The surface this antibody Fv covered, on an archaeal HEPN domain-containing protein, was mostly helical, with a patch of isoleucines set among serines and charged side chains. None of these binders was made or tested; their structures and binding effects are all predictions.

Target sequence: MDWKNCIQKRIAKEIQVDPNLKKALLMASQKKKDTNRLIPLNDTTASTKICIIYDALREILEATAVIKGYKIYNNECYTSFLKEILKESSWGDQFDSIRIIRNDLNYYGKDITANEAKTILQRMEELEEKIKKKYL

Starting binder: VH: EVQLVESGGGLVQPGGSLRLSCAASGFTSDYYVDHWVRQAPGKGLEWVAYIDTEEDETSYADSVKGRFTISADTSKNTAYLQMNSLRAEDTAVYYCARGRVFGPLLYWGQGTLVTVSS VL: DIQMTQSPSSLSASVGDRVTITCRASQSVFIFLAWYQQKPGKAPKLLIYSASRLQSGVPSRFSGSRSGTDFTLTISSLQPEDFATYYCQQYYFSTDLYTFGQGTKVEIK

Computed backbone of the complex, before any changes:
């Protein structure tokens, strides 16, 4: 879904820049990352750890959108926000692949092993750190 | 209307060098990662390399690592494959291809033949 | 290094047949697997991506599935234009490598 459609369908909107919300989202994201470090990675925990780190990544993206004057309500619109507003096409494609994985775990009951999850988790954290360093 | 056109193939002796080009046209605002894929005569497809110019990242198949270098000139919308220390087993049709980051190979050129022979 | 093993290497089939081609990864590639069709003298064409998603413009008789590290391409009713060589390809971002299976040639019986 492109950014124009996100705005037209009211799945994203312009807002007043909100530094307090940005700060709260950064704190929430860090708390999720800290929680994730306390959970060992195995076949039982793998799916949950991906969901926790996905939410931490989404909160970094939400914080970035908020400081740019946008509120985003749908995960597909974070892809177009990255690609069309931030002009970060590679990061947008990376996020879109991560989003598809997260949806498959939630909607279709697909199992994931610790080995499958390890690389996905590493890529999510790398993407998050790059976005935070450049924009936050 | 999108098109990828390879050039620079030909006959070269073992140990020689060759530079392939992949000219892209009709790709409007969309971003793509550039790949090279080769196919030896009568054989299957072998992925060779990719470049993500936005991330400044490259990757190579083990069979070509240290000998081949992928690069791109975004101002010319052209990717390159510099092939050094060529061997007989490098003889193949070389395709350029484009896909999204972490995506399949969506667009392909028609290929250019490289023959490595004495 | 991720090895992709296709089977069979070739098969003979008639128009209207159900055709099944399998691809096994030597380690997990999750859903990052594509299927390509290649006709003689032509570049490959993407059919399936993300293991089971149909590329735009590809006929619905093509489908893909995954069970662990085993992947299947199915043609529900083979048509004259489907006689080609089919390749699987993993594009799992854990290794930044893209490896193909050796191919499966589908021939007229």
């Amino acid at each position: 879904m492109d950014w124009k459609n996100c705005i037209q369908k009211r799945i994203a909107k312009e807002i007043q820049v909100d530094p307090n919300l940005k700060k709260a989202l950064l704190m929430a994201s860090q708390k999720k990352k800290d929680t994730n470090r306390l959970i060992p990675l195995n076949d039982t925990t793998a799916s949950t750890k991906i969901c926790i780190i996905y939410d931490a990544l989404r909160e970094i993206l939400e914080a970035t959108a908020v400081i740019k004057g946008y509120k985003i309500y749908n995960n597909e619109c974070y892809t177009s926000f990255l690609k069309e507003i931030l002009k970060e096409s590679s990061w947008g494609d990376q996020f879109d692949s991560i989003r598809i994985i997260r949806n498959d775990l939630n909607y279709y009951g697909k199992d994931i092993t610790a080995n499958e999850a390890k690389t996905i988790l590493q890529r999510m954290e790398e993407l998050e750190e790059k976005i935070k360093k450049k924009y936050l | 209307e999108v098109q990828l056109v390879e050039s620079g193939g030909g006959l070269v002796q073992p140990g020689g060098s060759l530079r392939l080009s992949c000219a892209a046209s009709g790709f409007t605002s969309d971003y793509y990662v550039d790949h090279w894929v080769r196919q030896a005569p009568g054989k299957g497809l072998e992925w060779v390399a990719y470049i993500d110019t936005e991330e400044d990242e490259t990757s190579y198949a083990d069979s070509v690592k240290g000998r081949f270098t992928i690069s791109a000139d975004t101002s010319k919308n052209t990717a390159y494959l510099q092939m050094n220390s060529l061997r007989a087993e490098d003889t193949a049709v070389y395709y350029c291809a484009r896909g999204r980051v972490f995506g399949p190979l969506l667009y392909w050129g028609q290929g250019t033949l490289v023959t490595v022979s004495s | 290094d991720i090895q992709m093993t296709q089977s069979p290497s070739s098969l003979s089939a008639s128009v209207g047949d159900r055709v099944t081609i399998t691809c096994r990864a030597s380690q997990s590639v999750f859903i990052f697997l594509a299927w390509y069709q290649q006709k003689p003298g032509k570049a490959p064409k993407l059919l399936i991506y993300s293991a089971s998603r149909l590329q735009s413009g590809v006929p619905s008789r093509f489908s893909g599935s995954r069970s662990g590290t085993d992947f299947t391409l199915t043609i529900s009713s083979l048509q004259p234009e489907d006689f080609a060589t089919y390749y699987c390809q993993q594009y799992y971002f854990s290794t930044d490598l893209y490896t193909f299976g050796q191919g499966t040639k589908v021939e007229i019986k």

Binder residues carry a VH or VL label, numbered sequentially along each chain, and unlabelled residues are the target's. Each design was built on the best so far, called the reference.

The first mutation, VH E54T, replaced a glutamate that hydrogen-bonded to the backbone of S89 and S90 while sitting near the like-charged E88. Its predicted binding fell far below the reference's. No reliable pose emerged, but those backbone bonds may have outweighed any repulsion.

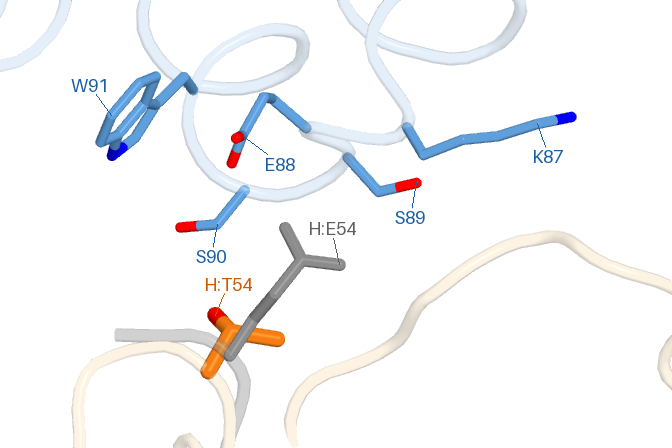
VH E54T beside E88, S89 and S90, with the old side chain gray, the new one orange and target residues blue. In every panel, a dashed line is a polar contact in that particular model; only those that persist from model to model count as bonds in the text.

Next door, VH E55D shortened a glutamate that touched S90, hydrogen-bonded to W91 and formed a salt bridge with K130. Predicted affinity worsened sharply, and the binder could not be placed with confidence. Aspartate keeps the charge, so reach probably mattered.

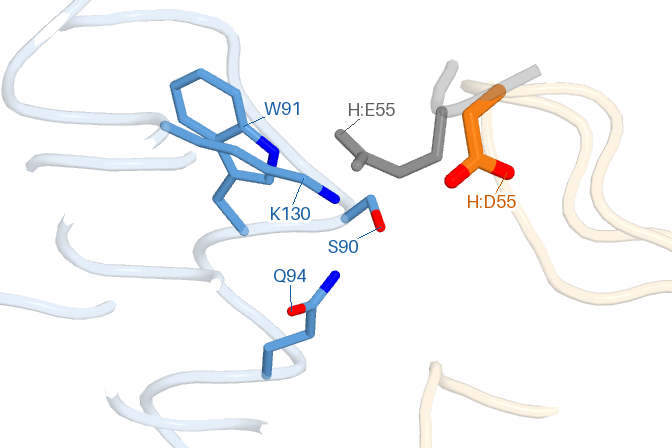
VH E55D with S90, W91 and K130.

VL F30S + Y92L replaced a phenylalanine lying against I101 and I112 and a tyrosine that grazed I120. With both mutations, computed affinity rose, and this design became the reference. VL S30 hydrogen-bonded to D104, VL L92 made no lasting contact, and VL F93 gained packing against Q94 and I98. Either mutation could have been responsible.

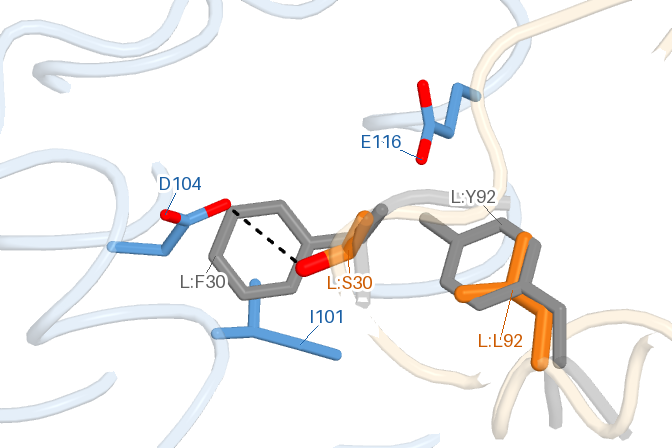
VL F30S + Y92L near I101, D104 and E116, with the old binder overlaid on the new pose.

VH V101Y enlarged a valine that rested on S90 and D93 and bonded to D93 through its backbone. The variant was predicted to underperform the reference badly. It gave no trustworthy pose; the ring may simply have lacked room.

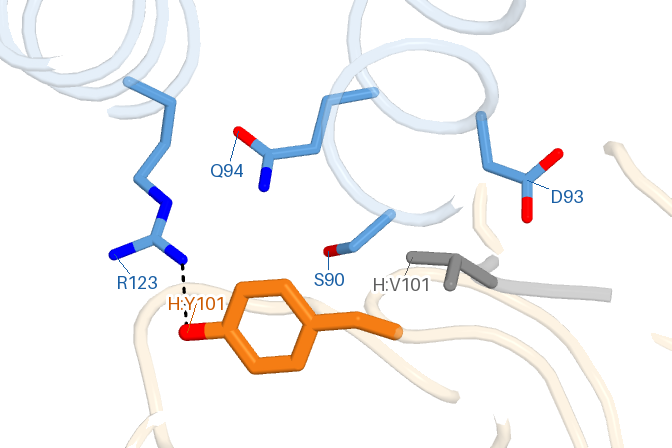
VH V101Y with S90, D93 and Q94.

VL D96E lengthened an aspartate that formed a salt bridge with R123. Modelled affinity held steady, and the reference stayed. The glutamate only brushed R123, suggesting that this particular bridge was dispensable.

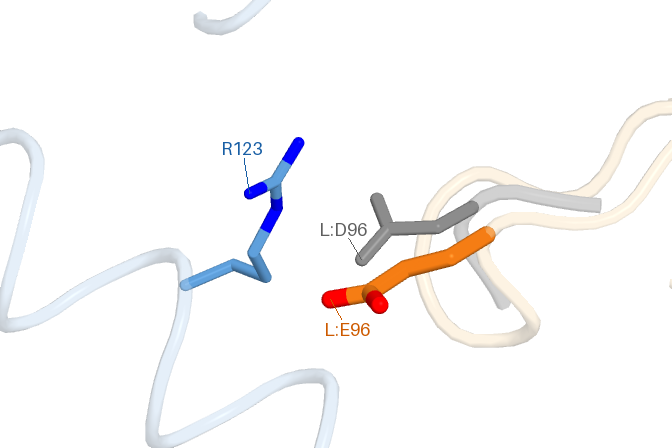
VL D96E beside R123.

VH E55T + F102Y changed the glutamate touching S90, W91 and K130, along with a phenylalanine against Q94 and R123. Carrying both, the binder was expected to lose affinity. The threonine only skimmed S90 and W91, and the tyrosine kept Q94 but not R123. Losing the K130 bridge plausibly hurt, though the two effects could not be separated.

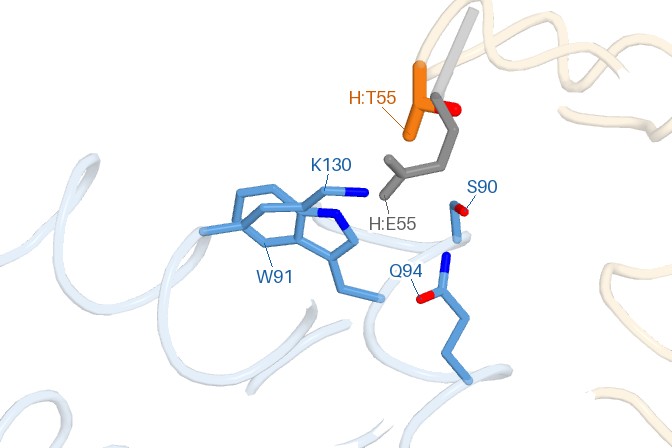
VH E55T with S90, W91 and K130.

VH R100T removed an arginine that leaned on D93 but lay near the positive K83. Predicted binding trailed the reference by a wide margin. The threonine scarcely reached S97, the pose shifted, and VH D52 lost its hydrogen bond to S90. The arginine may have helped hold VH in place despite the nearby lysine.

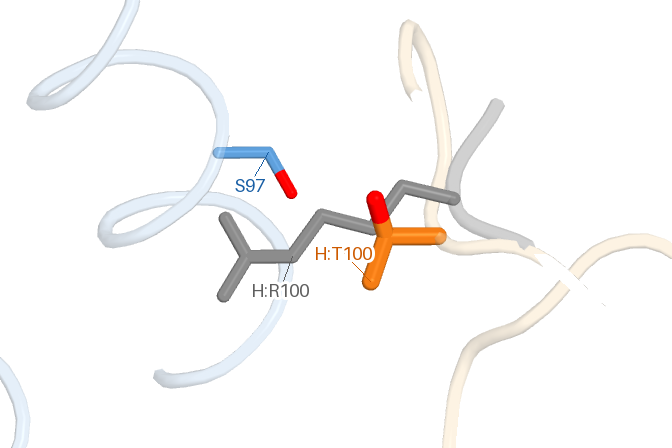
VH R100T near S97, with the old binder overlaid on the new pose.

VH F102W put a larger ring in place of the phenylalanine touching Q94 and R123. Predicted affinity improved, making this the new reference. Tryptophan kept both contacts and added S97 and I98, so its broader face probably covered the helix more fully.

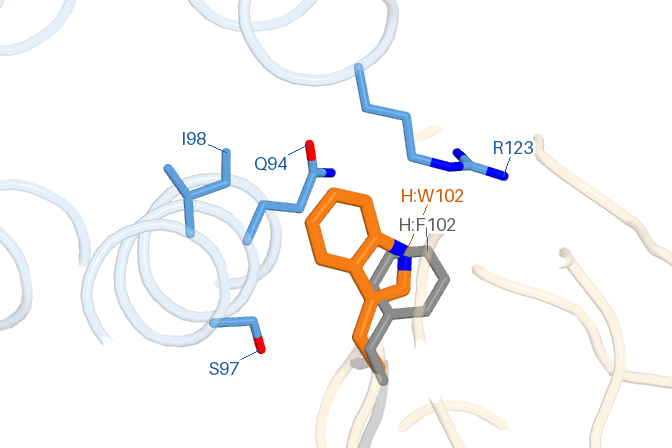
VH F102W among Q94, S97, I98 and R123.

VL S28K replaced a serine that touched Y108 and bonded to E116 through its backbone. With lysine there, computed affinity rose, and the mutation was carried forward. It kept the Y108 contact and formed a salt bridge with D111, a loop residue. Length and positive charge together likely brought that acid within reach.

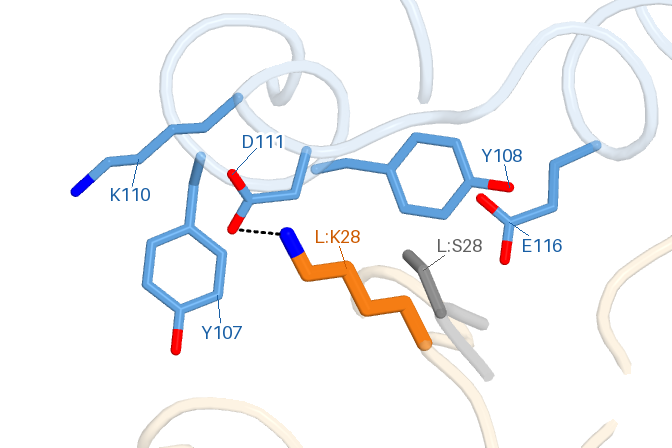
VL S28K with Y108, D111 and E116.

VH W102D swapped the tryptophan spanning Q94, S97, I98 and R123 for a small acid. Its modelled binding underperformed the reference. Aspartate hydrogen-bonded to S97 and paired with R123, but gave up Q94 and I98. The polar bonds apparently could not repay the lost packing.

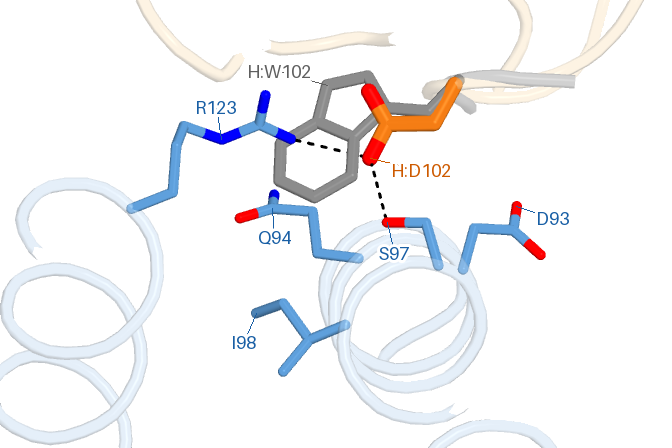
VH W102D among Q94, S97, I98 and R123.

VL S30D put a charge where serine had hydrogen-bonded to D104 and touched Y108. Predicted affinity worsened. The aspartate lay against I101 and D104, probably trading a hydrogen bond for repulsion between two acids.

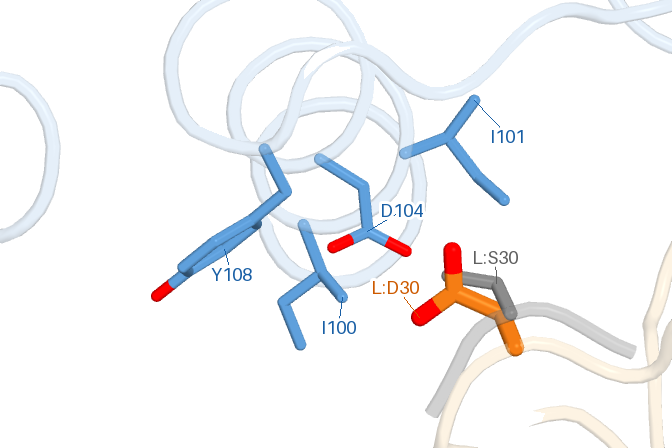
VL S30D with I101, D104 and Y108.

VL S30V replaced that same serine, the partner of D104 and Y108, with a branched hydrophobic residue. Carrying it, the binder was predicted to bind far more weakly. Valine made only a backbone bond to E116, while VL K28 lost Y108 and VL R66 lost Y107. The missing hydroxyl and added bulk may have unsettled the loop.

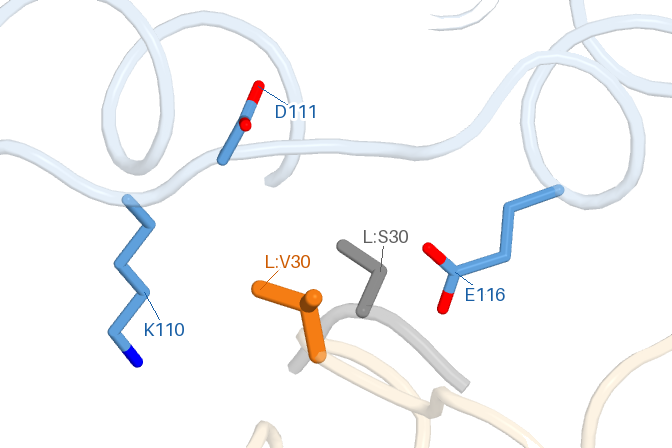
VL S30V near K110, D111 and E116, with the old binder overlaid on the new pose.

VL F32L trimmed a phenylalanine lying across S97, I100 and I101. Computed binding roughly matched the reference, which was retained. Leucine lost S97 but still covered both isoleucines, so hydrophobic contact seemed to count for more than the ring itself.

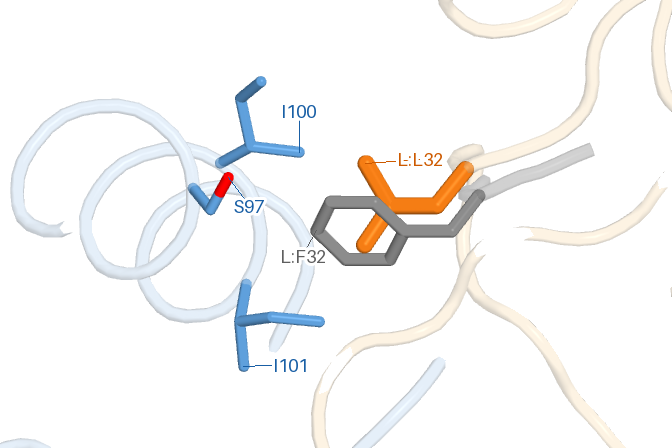
VL F32L with S97, I100 and I101.

VL K28S + S30F restored two starting residues, replacing the lysine paired with D111 and the serine bonded to D104, both of which touched Y108. Predicted affinity dropped steeply. The pose shifted, with the serine bonding to E116 and the phenylalanine settling against I101, I112, E116 and I120. That packing apparently did not make up for the polar contacts the pair gave up.

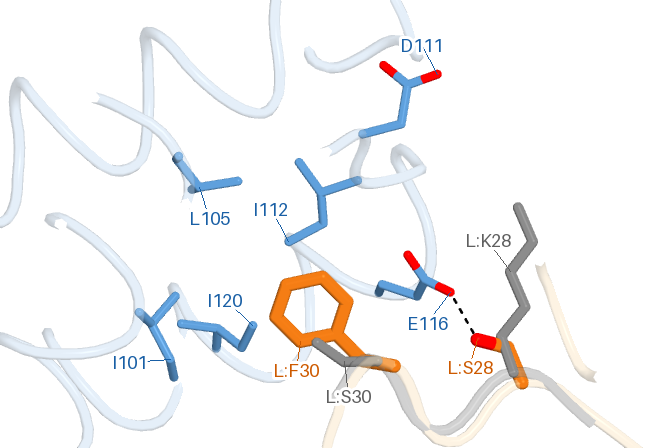
VL K28S + S30F near I101, D111, I112 and E116, with the old binder overlaid on the new pose.

VL S30N + F93V changed the serine touching D104 and Y108, plus a phenylalanine nestled among S97, I98, I101, I120 and R123. With both, modelled affinity fell a long way, and no dependable pose was found. Shrinking such a well-surrounded ring was a plausible cause, though the asparagine may have contributed.

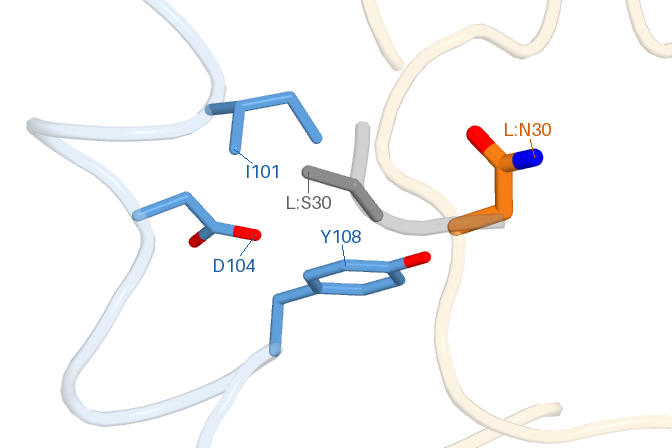
VL S30N near I101, D104 and Y108, with the variant overlaid on the reference pose.

The best design overall therefore combined VH F102W with VL S28K + F30S + Y92L. It had a confidently modelled interface and was predicted to bind far better than the start.

Final binder: VH: EVQLVESGGGLVQPGGSLRLSCAASGFTSDYYVDHWVRQAPGKGLEWVAYIDTEEDETSYADSVKGRFTISADTSKNTAYLQMNSLRAEDTAVYYCARGRVWGPLLYWGQGTLVTVSS VL: DIQMTQSPSSLSASVGDRVTITCRASQKVSIFLAWYQQKPGKAPKLLIYSASRLQSGVPSRFSGSRSGTDFTLTISSLQPEDFATYYCQQYLFSTDLYTFGQGTKVEIK

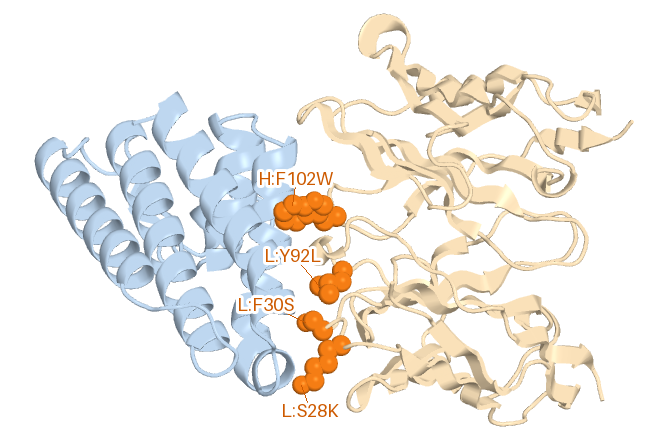
The final complex, with the target pale blue, the binder pale orange and the mutated side chains as orange spheres.

For this target, the predictions favored a hydrophobic center with polar contacts on either side. In the center, that meant tryptophan at VH 102 over Q94, S97, I98 and R123, phenylalanine or leucine at VL 32 over I100 and I101, and probably phenylalanine at VL 93. Around S90 and D93, they favored glutamates at VH 54 and 55, arginine at VH 100 and a compact valine at VH 101. On the other side, they preferred lysine at VL 28 for D111 and serine at VL 30 for D104. Either acid served at VL 96.

The predictions argued against shortening the long charged residues at VH 54, 55 and 100, putting a bulky ring at VH 101, trading the VH 102 ring for a small acid, or placing an acidic or hydrophobic side chain at VL 30.